Engineer: The target is a UPF0033 domain-containing protein from a Myxococcales bacterium.

Target sequence: MDLRGEICPLTFVQIKLWLEEAPIGSTLEVLLDHEPATRQIPRSLSLFGQRFDGIEEIETGLWRLELTKVTPDPTELVP

Starting antibody Fv, numbered sequentially along each chain: VH: QVQLQQWGAGLLKPSETLSLTCGVYGESLSGYFWSWVRQPPGKRLEWIGEIFYTGYATYHPSLKSRVTISLDMSKNQFSLNLTSVTAADTAVYFCARLVIRRGSGFAPWGQGTLVTVSS VL: DIQMTQSPSFVSASVGDRVTITCRASQGVGIFLAWYQQKPGKAPKLVIYAISRLQSGVPSRFSGSGSGTEFTLTISSLQPEDFATYYCQHSYDYYSFGQGTKLEIK

The two are predicted to dock like this:
């Protein structure tokens, strides 16, 4: 998923839409060039019960973020 | 039950390097962000930085040039180094885990270490 | 940088009272808002996360509400162990804490 040029909160909105359609166990790789999203996306994944797998700056100002769908309802906050 | 215990020298002279270590007991470092937060006497809490267990670290911009957070996966520990200290760095320093299963917040915390930088 | 401002700075109250503490952010922080309790000489303790979610082990007399830039922590019936300093905290970008509200026995 290429989110270059996107800014918060739209970056997580796109991930959430993918989570709604994806099977449990699916992985997603996300490209980001909006630096605040590198902090907000892991925190949002945590709140919605999904697994943040890691993030790497692959070039200056470009990040690759990985996540896994681990809960069936990505629109509900974890209790 | 996760517990954090911290240690390191509490009395420094100006220009020295602050070095603290946090040991994590009852759970692995894996899968979590690990943070350092400080509280100057009588003032609010100030976040210093965090590290994900893979080694990816983020620091508060005001401290980024002087701060390093590191992991030791074999000892289940993480550490704080803050270079070129001044009296403004006098504070109680806490290690903490970012809660990822129950939202965004720090729990548990270490017991705190008072670091005094003499003038 | 997002500034967090609490009011009041100081509350004097009696056991059994209902207490409300307000936190105002300089810009919207979404759902990334938490509350902490701190007693002298101790580490902070997480009370509320995600605006209104109660942390495990925290009594149900604690509640949180708000949206956008204005948030509240409410203690419905104050107990002796609730006298402490309370901090709000956002995690929208970095992490920033409010200046605190000290809750003292009347």
């Amino acid at each position: 998923m290429d989110l270059r040029g996107e800014i918060c909160p739209l970056t997580f909105v796109q991930i959430k839409l993918w989570l709604e359609e994806a099977p449990i166990g699916s992985t997603l790789e996300v490209l980001l060039d909006h630096e605040p999203a590198t902090r907000q996306i892991p925190r949002s994944l945590s709140l919605f019960g999904q697994r943040f797998d890691g993030i790497e700056e692959i070039e200056t100002g470009l990040w690759r973020l990985e996540l896994t769908k681990v809960t069936p309802d990505p629109t509900e906050l974890v209790p | 039950q996760v517990q954090l215990q911290q240690w390191g020298a509490g009395l420094l002279k100006p220009s020295e390097t602050l070095s603290l270590t946090c040991g994590v007991y009852g759970e692995s470092l894996s899968g979590y962000f690990w943070s350092w937060v400080r509280q100057p006497p009588g003032k609010r809490l100030e976040w210093i930085g965090e590290i994900f267990y893979t080694g990816y670290a983020t620091y508060h911009p005001s401290l980024k040039s002087r701060v390093t957070i590191s992991l030791d996966m074999s000892k289940n520990q993480f550490s704080l180094n803050l270079t070129s200290v001044t009296a403004a760095d006098t504070a109680v320093y806490f290690c903490a885990r970012l809660v990822i299963r129950r939202g965004s917040g720090f729990a548990p915390w270490g017991q705190g270490t008072l670091v005094t930088v003499s003038s | 940088d997002i500034q967090m401002t609490q009011s009041p700075s100081f509350v004097s109250a009696s056991v059994g009272d209902r207490v409300t503490i307000t936190c105002r952010a300089s810009q919207g922080v979404g759902i990334f808002l938490a509350w902490y309790q701190q007693k002298p000489g101790k580490a902070p303790k997480l009370v509320i996360y995600a605006i209104s979610r109660l942390q495990s082990g925290v009594p149900s007399r604690f509640s949180g509400s708000g949206s956008g830039t204005e948030f509240t922590l409410t203690i419905s019936s104050l107990q002796p162990e609730d006298f402490a300093t309370y901090y709000c905290q956002h995690s929208y970008d970095y992490y920033s804490f409010g200046q605190g509200t000290k809750l003292e026995i009347k």

Analyst: All structures and binding effects here are model predictions, with no assay behind them.

Engineer: What does heavy T58→Q do in CDR-H2?

Analyst: The predicted effect is strongly negative. Threonine rests against target R39, and the longer glutamine may fit poorly there. The mutant has no reliable pose, so that remains an inference.

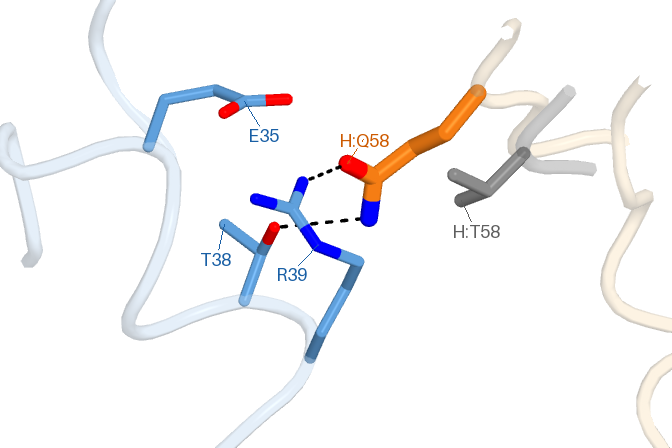
Heavy T58→Q near target E35, T38 and R39, with the old side chain gray, the new one orange and target residues blue. In every panel, a dashed line is a polar contact in that particular model; the discussion ignores those that don't recur across predictions.

Engineer: And heavy G103→L, in CDR-H3?

Analyst: It scores far below the incumbent, still the starting design. Glycine only grazes target S46 and L47. Leucine may crowd them or restrict the loop's backbone, though no dependable pose shows which.

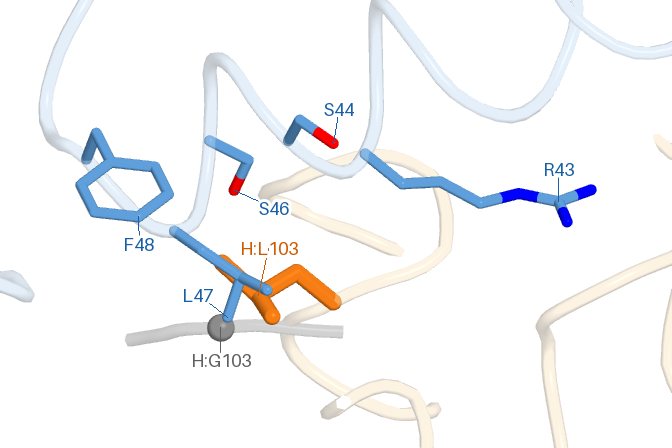
Heavy G103→L laid onto the earlier design's pose, near target R43, S46 and L47.

Engineer: How about heavy F52→N/Y56→A with light Y95→D?

Analyst: That underperforms badly in silico, with no settled pose. Heavy F52 lies on target strand residues F52, D53 and G54. Heavy Y56 touches target I55 and W63, hydrogen-bonding to the latter, while light Y95 packs against and hydrogen-bonds to target R43. Losing these rings plausibly strips away too much surface.

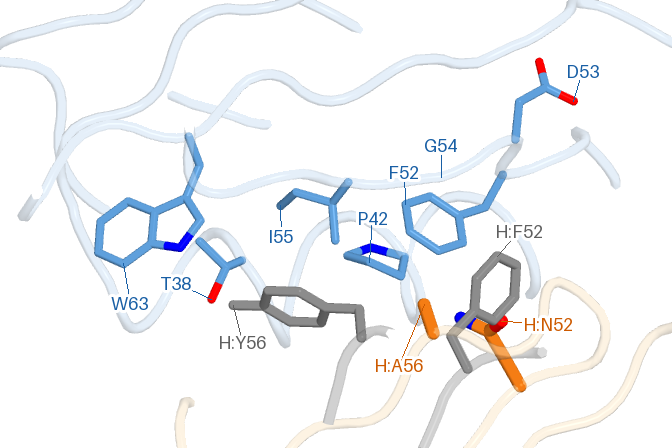
Heavy F52→N/Y56→A near target F52, G54, I55 and W63.

Engineer: What about light S91→Q/Y92→Q in CDR-L3?

Analyst: The predicted effect is large and negative, and the binding mode is unresolved. The original residues make backbone hydrogen bonds to target R43 and Q40, respectively, and the tyrosine also leans on Q40. Glutamines keep those backbone atoms but could displace them.

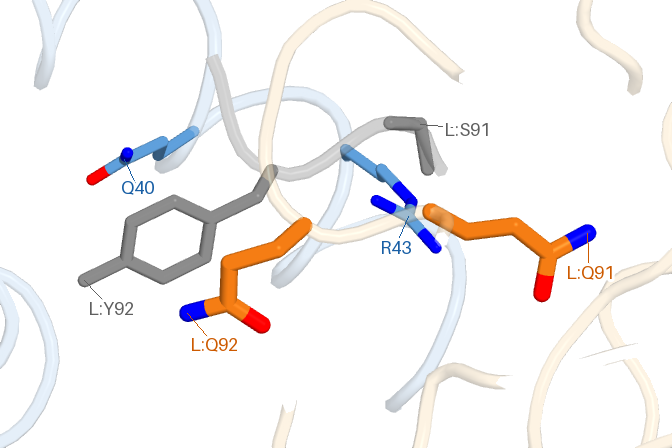
Light S91→Q/Y92→Q beside target Q40 and R43.

Engineer: Take heavy F52→W with light D93→W/Y94→Q.

Analyst: It scores well below the incumbent and cannot be placed confidently. Light D93 forms a salt bridge with target R39, and light Y94 packs against the same arginine. The mutant removes that charge and ring while enlarging the heavy residue on the target strand. Any of these could matter.

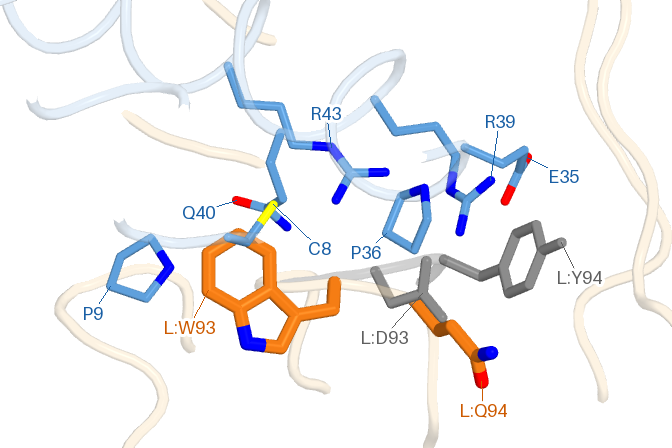
Light D93→W/Y94→Q near target P36, R39 and R43.

Engineer: And light D93→E alone?

Analyst: It underperforms heavily in silico, without a trustworthy pose. Besides its salt bridge, the aspartate makes backbone hydrogen bonds to target R39 and R43. Glutamate keeps the charge but adds a methylene, which suggests that precise reach matters here.

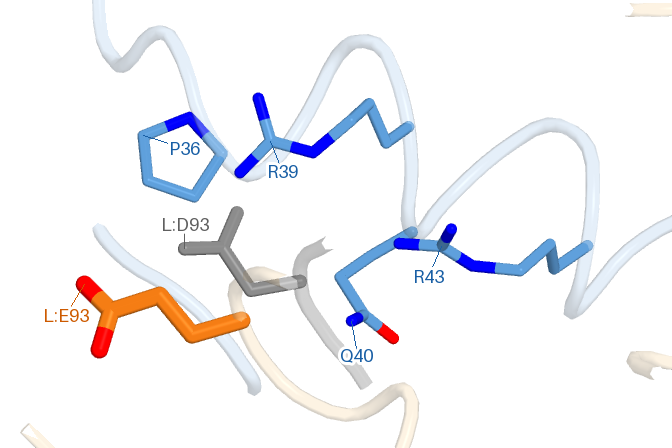
Light D93→E beside target R39 and R43.

Engineer: What happens with heavy F52→Y and light R53→I?

Analyst: The predicted effect is negative. One replacement adds a hydroxyl against the target strand, and the other shortens and neutralizes a CDR-L2 side chain touching target L77. With the pose uncertain, neither can be singled out.

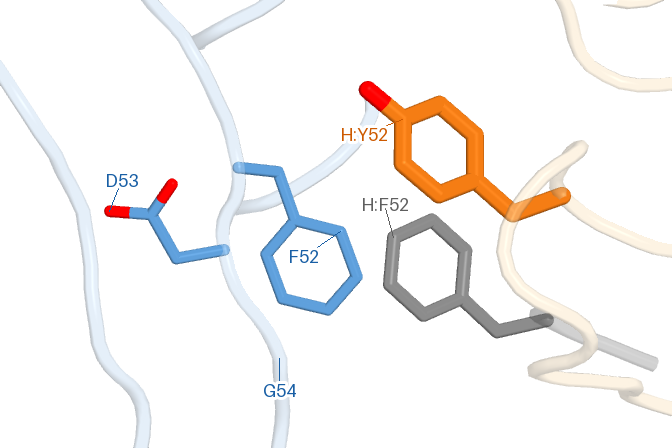
Heavy F52→Y beside target F52, D53 and G54.

Engineer: How does light I31→Y fare in CDR-L1?

Analyst: It outperforms the incumbent in silico and takes its place. Like isoleucine, tyrosine packs on target L47 and L77, but its broad ring may cover these leucines better. Heavy R102 also gains contact with target V78, and light R53 hydrogen-bonds to that valine's backbone.

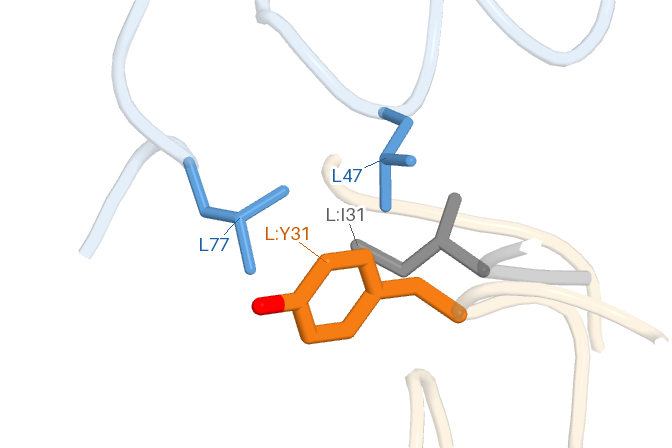
Light I31→Y against target L47 and L77.

Engineer: Building on that, what about heavy G103→D with light Y94→S?

Analyst: The mutant scores far below the incumbent and lacks a convincing pose. Heavy G103 now makes a backbone hydrogen bond to target S46, which a side chain might disturb. Serine also cannot cover target R39 as the tyrosine does.

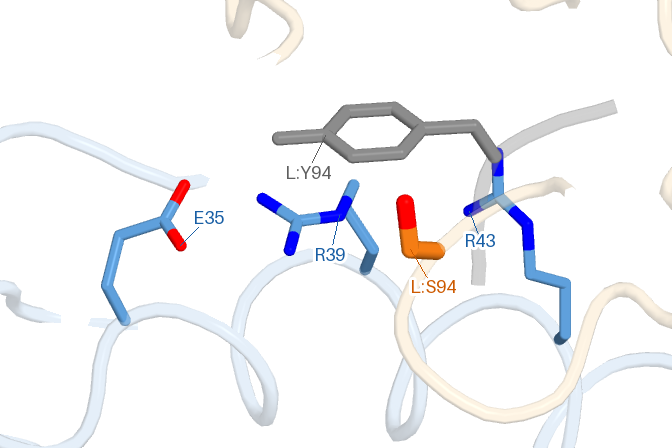
Light Y94→S near target E35, R39 and R43.

Engineer: And heavy F33→E/E50→D with light Y31→N?

Analyst: The predicted effect is sharply negative, with no firm pose. Heavy F33, in CDR-H1, covers target P42 and F52, and light Y31 covers the leucines. Polar replacements probably suit neither greasy patch. Shortening heavy E50 may also strain its salt bridge to target R43.

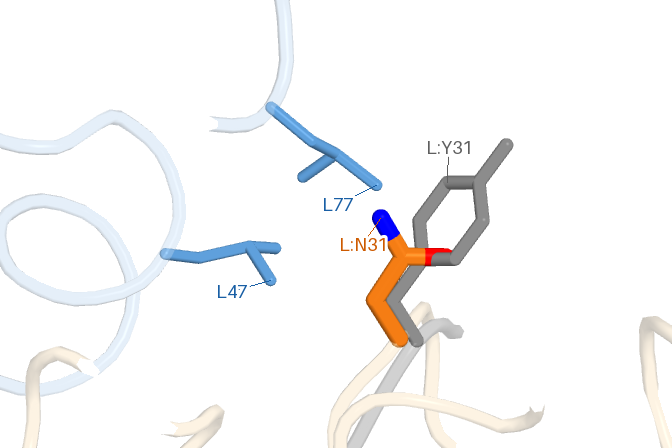
Light Y31→N laid onto the earlier design's pose, near target L47 and L77.

Engineer: What comes of heavy F52→Y/R102→P/A107→P?

Analyst: It outperforms the incumbent by a wide margin in silico, and all three replacements carry forward. Heavy Y52 keeps contact with target F52 and G54, but not D53. Heavy P102 trades the arginine's contacts with target S46, V78 and P79 for packing on L47. Heavy I100 also reaches that leucine, and heavy Y56 gains packing and a hydrogen bond with target T38. The hydrogen bonds from heavy G103 and light R53 disappear.

Heavy P107 has no steady target contact. The prolines might stiffen CDR-H3 in a useful shape, but no replacement earns individual credit, and heavy F52→Y also appears in an earlier losing pair.

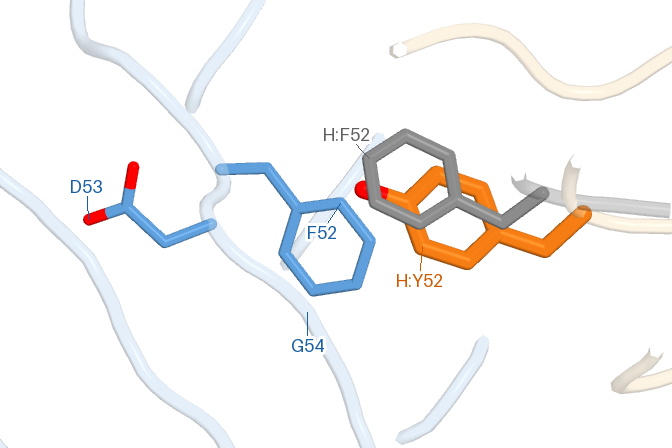
Heavy F52→Y alongside target F52, D53 and G54.

Engineer: From there, how about heavy V99→T with light G30→L?

Analyst: The predicted effect is positive, making this the incumbent. Heavy T99 only brushes target S46, as valine does. Light L30 packs against target P9 and P79, where glycine has no steady contact. That added nonpolar surface is the likelier explanation, although the replacements are not separated.

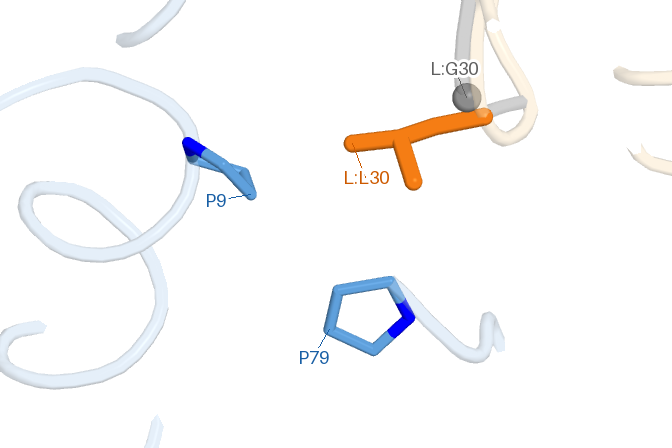
Light G30→L beside target P9 and P79.

Engineer: What about light Y31→L/F32→S/D93→E?

Analyst: It underperforms severely in silico. In the incumbent, light Y31 hydrogen-bonds to target S44 and packs on L47, F48 and L77, whereas leucine holds none of them. Light F32 covers target Q40, R43 and S44, but serine merely skims L47. Glutamate retains the backbone bonds and loses the salt bridge to target R39. New contacts from light R53 and Y92 apparently cannot compensate.

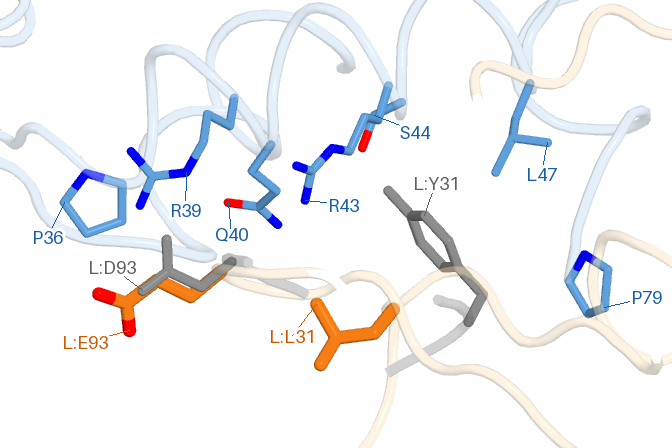
Light Y31→L/D93→E near target R39, R43, S44 and L47.

Engineer: And heavy Y52→L/Y56→I with light D93→Y?

Analyst: That scores below the incumbent. Heavy L52 keeps target F52 but loses G54. Heavy I56 gives up the hydrogen bonds to target T38 and W63 and hardly reaches I55. Light Y93 retains the backbone bonds and adds packing on target C8, yet cannot form the salt bridge. Nonpolar contact seems a poor substitute for these polar interactions.

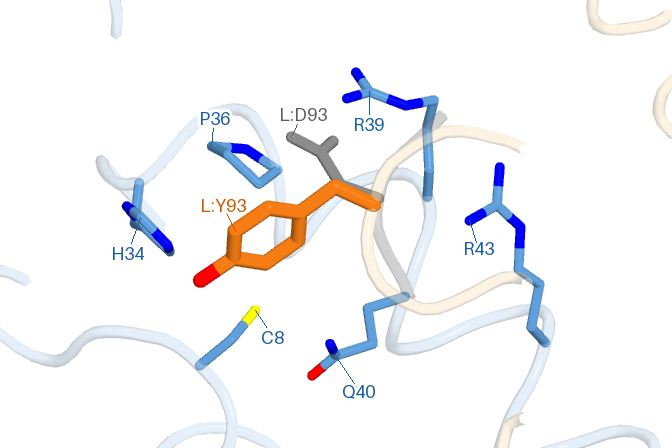
Light D93→Y near target C8, P36, R39 and R43.

Engineer: How does heavy F33→D/Y56→E/I100→L do?

Analyst: The predicted effect is strongly negative, and the pose shifts. Heavy D33 leaves target P42 and F52, barely meeting R43. Heavy E56 gains a salt bridge with target R39 but abandons T38, I55 and W63. Heavy L100 still engages target S46 and L47, so the lost rings are the likelier cause.

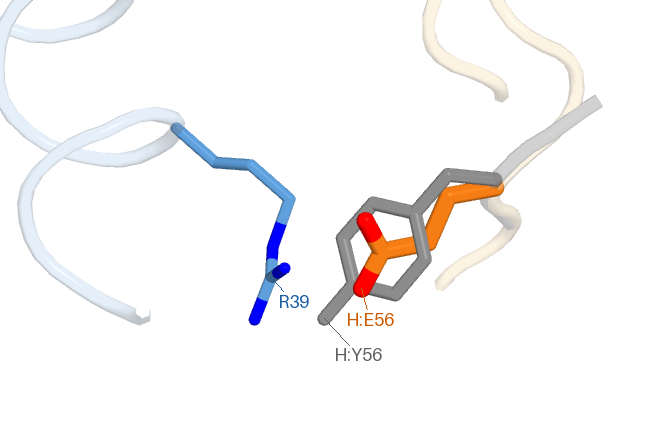
Heavy Y56→E near target R39, with the old binder laid onto the new pose.

Engineer: What about light R53→Q/S91→Y/Y94→Q?

Analyst: It underperforms in silico. Light Q53 loses a faint touch on target T75 through L77. Light Y91 keeps target R43 and adds L47, but light Q94 scarcely contacts target R39. Heavy T58 also leaves that arginine, and light L30 leaves target P79. Those losses may outweigh the added packing.

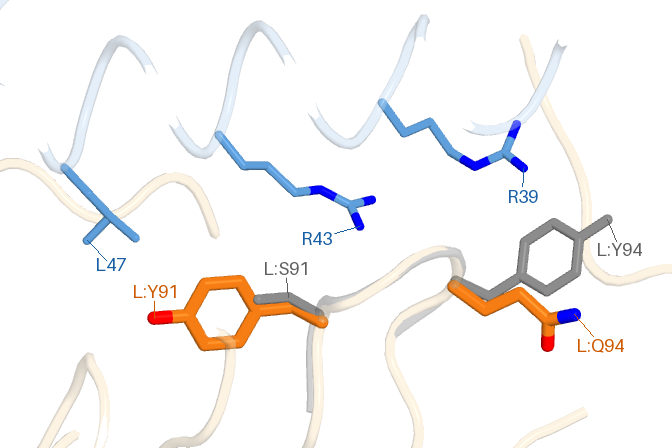
Light S91→Y/Y94→Q near target R39, R43 and L47.

Engineer: And heavy T58→W?

Analyst: This mutant scores below the incumbent. Tryptophan keeps target R39 and gains packing and a hydrogen bond with T38, but heavy Y56 loses those same interactions with T38. Light L30 loses target P79 too. Together with the glutamine result, this suggests the position favors a small side chain.

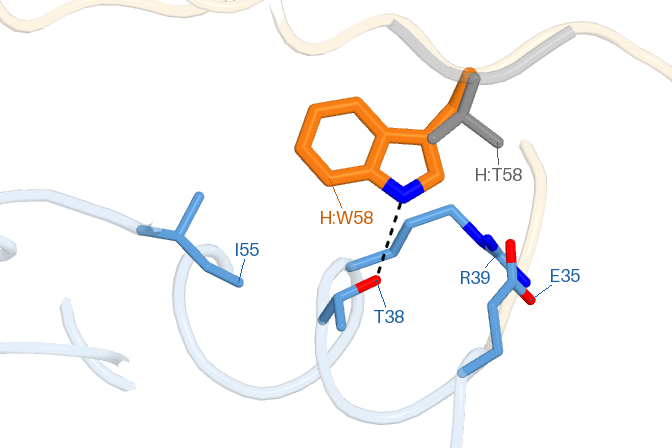
Heavy T58→W near target T38, R39 and I55.

Engineer: What does light Y31→S/Y92→D do?

Analyst: Its predicted effect is large and negative. Light S31 makes no steady contact, giving up target S44, L47, F48 and L77, while light D92 keeps its backbone bond to target Q40. The pose shifts, with heavy Y56 leaving target T38 and heavy Y52 leaving target G54. Losing the light Y31 ring may unseat the binder, though the aspartate could contribute.

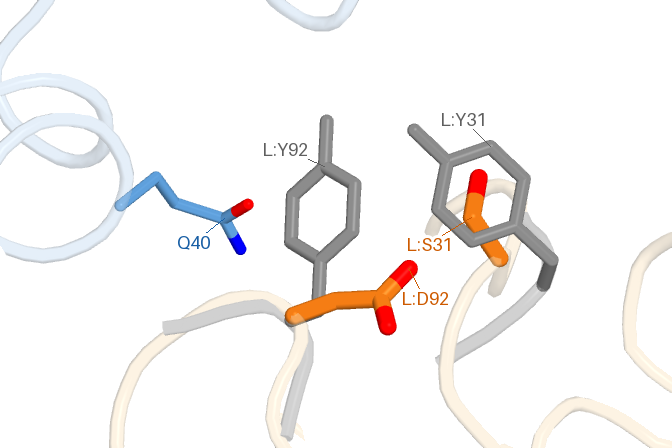
Light Y31→S/Y92→D with target Q40, the old binder laid onto the new pose.

Engineer: Which design comes out best overall?

Analyst: The one carrying heavy F52→Y/V99→T/R102→P/A107→P and light G30→L/I31→Y. It scores far above the start, with a confidently predicted interface.

Final sequences: VH: QVQLQQWGAGLLKPSETLSLTCGVYGESLSGYFWSWVRQPPGKRLEWIGEIYYTGYATYHPSLKSRVTISLDMSKNQFSLNLTSVTAADTAVYFCARLTIRPGSGFPPWGQGTLVTVSS VL: DIQMTQSPSFVSASVGDRVTITCRASQGVLYFLAWYQQKPGKAPKLVIYAISRLQSGVPSRFSGSGSGTEFTLTISSLQPEDFATYYCQHSYDYYSFGQGTKLEIK

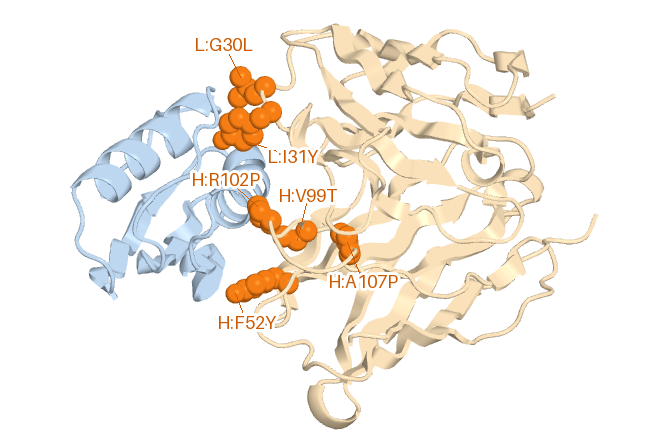
The final complex, with the target pale blue, the binder pale orange and side chains differing from the start as orange spheres.

Engineer: So what does this target want from a binder?

Analyst: The predictions favor acids of the right length and aromatic cover around target R39 and R43. Light D93 and Y94 meet R39, while heavy E50 and light Y95 meet R43. Light residues 91 through 93 add backbone hydrogen bonds.

They also favor rings at heavy 33, 52 and 56 over target P42 and the strand surface from F52 to I55 and W63. At light 31, tyrosine suits the target's L47, F48 and L77 patch and can bond to S44, with light F32 alongside. Leucine at light 30 and prolines at heavy 102 and 107 belong to favored combinations, though their separate contributions are unknown.

The predictions argue against enlarging heavy T58 or G103, replacing light D93 even with glutamate, and trading interface rings for small or charged side chains. A new contact appears to be worth little when it displaces an existing one.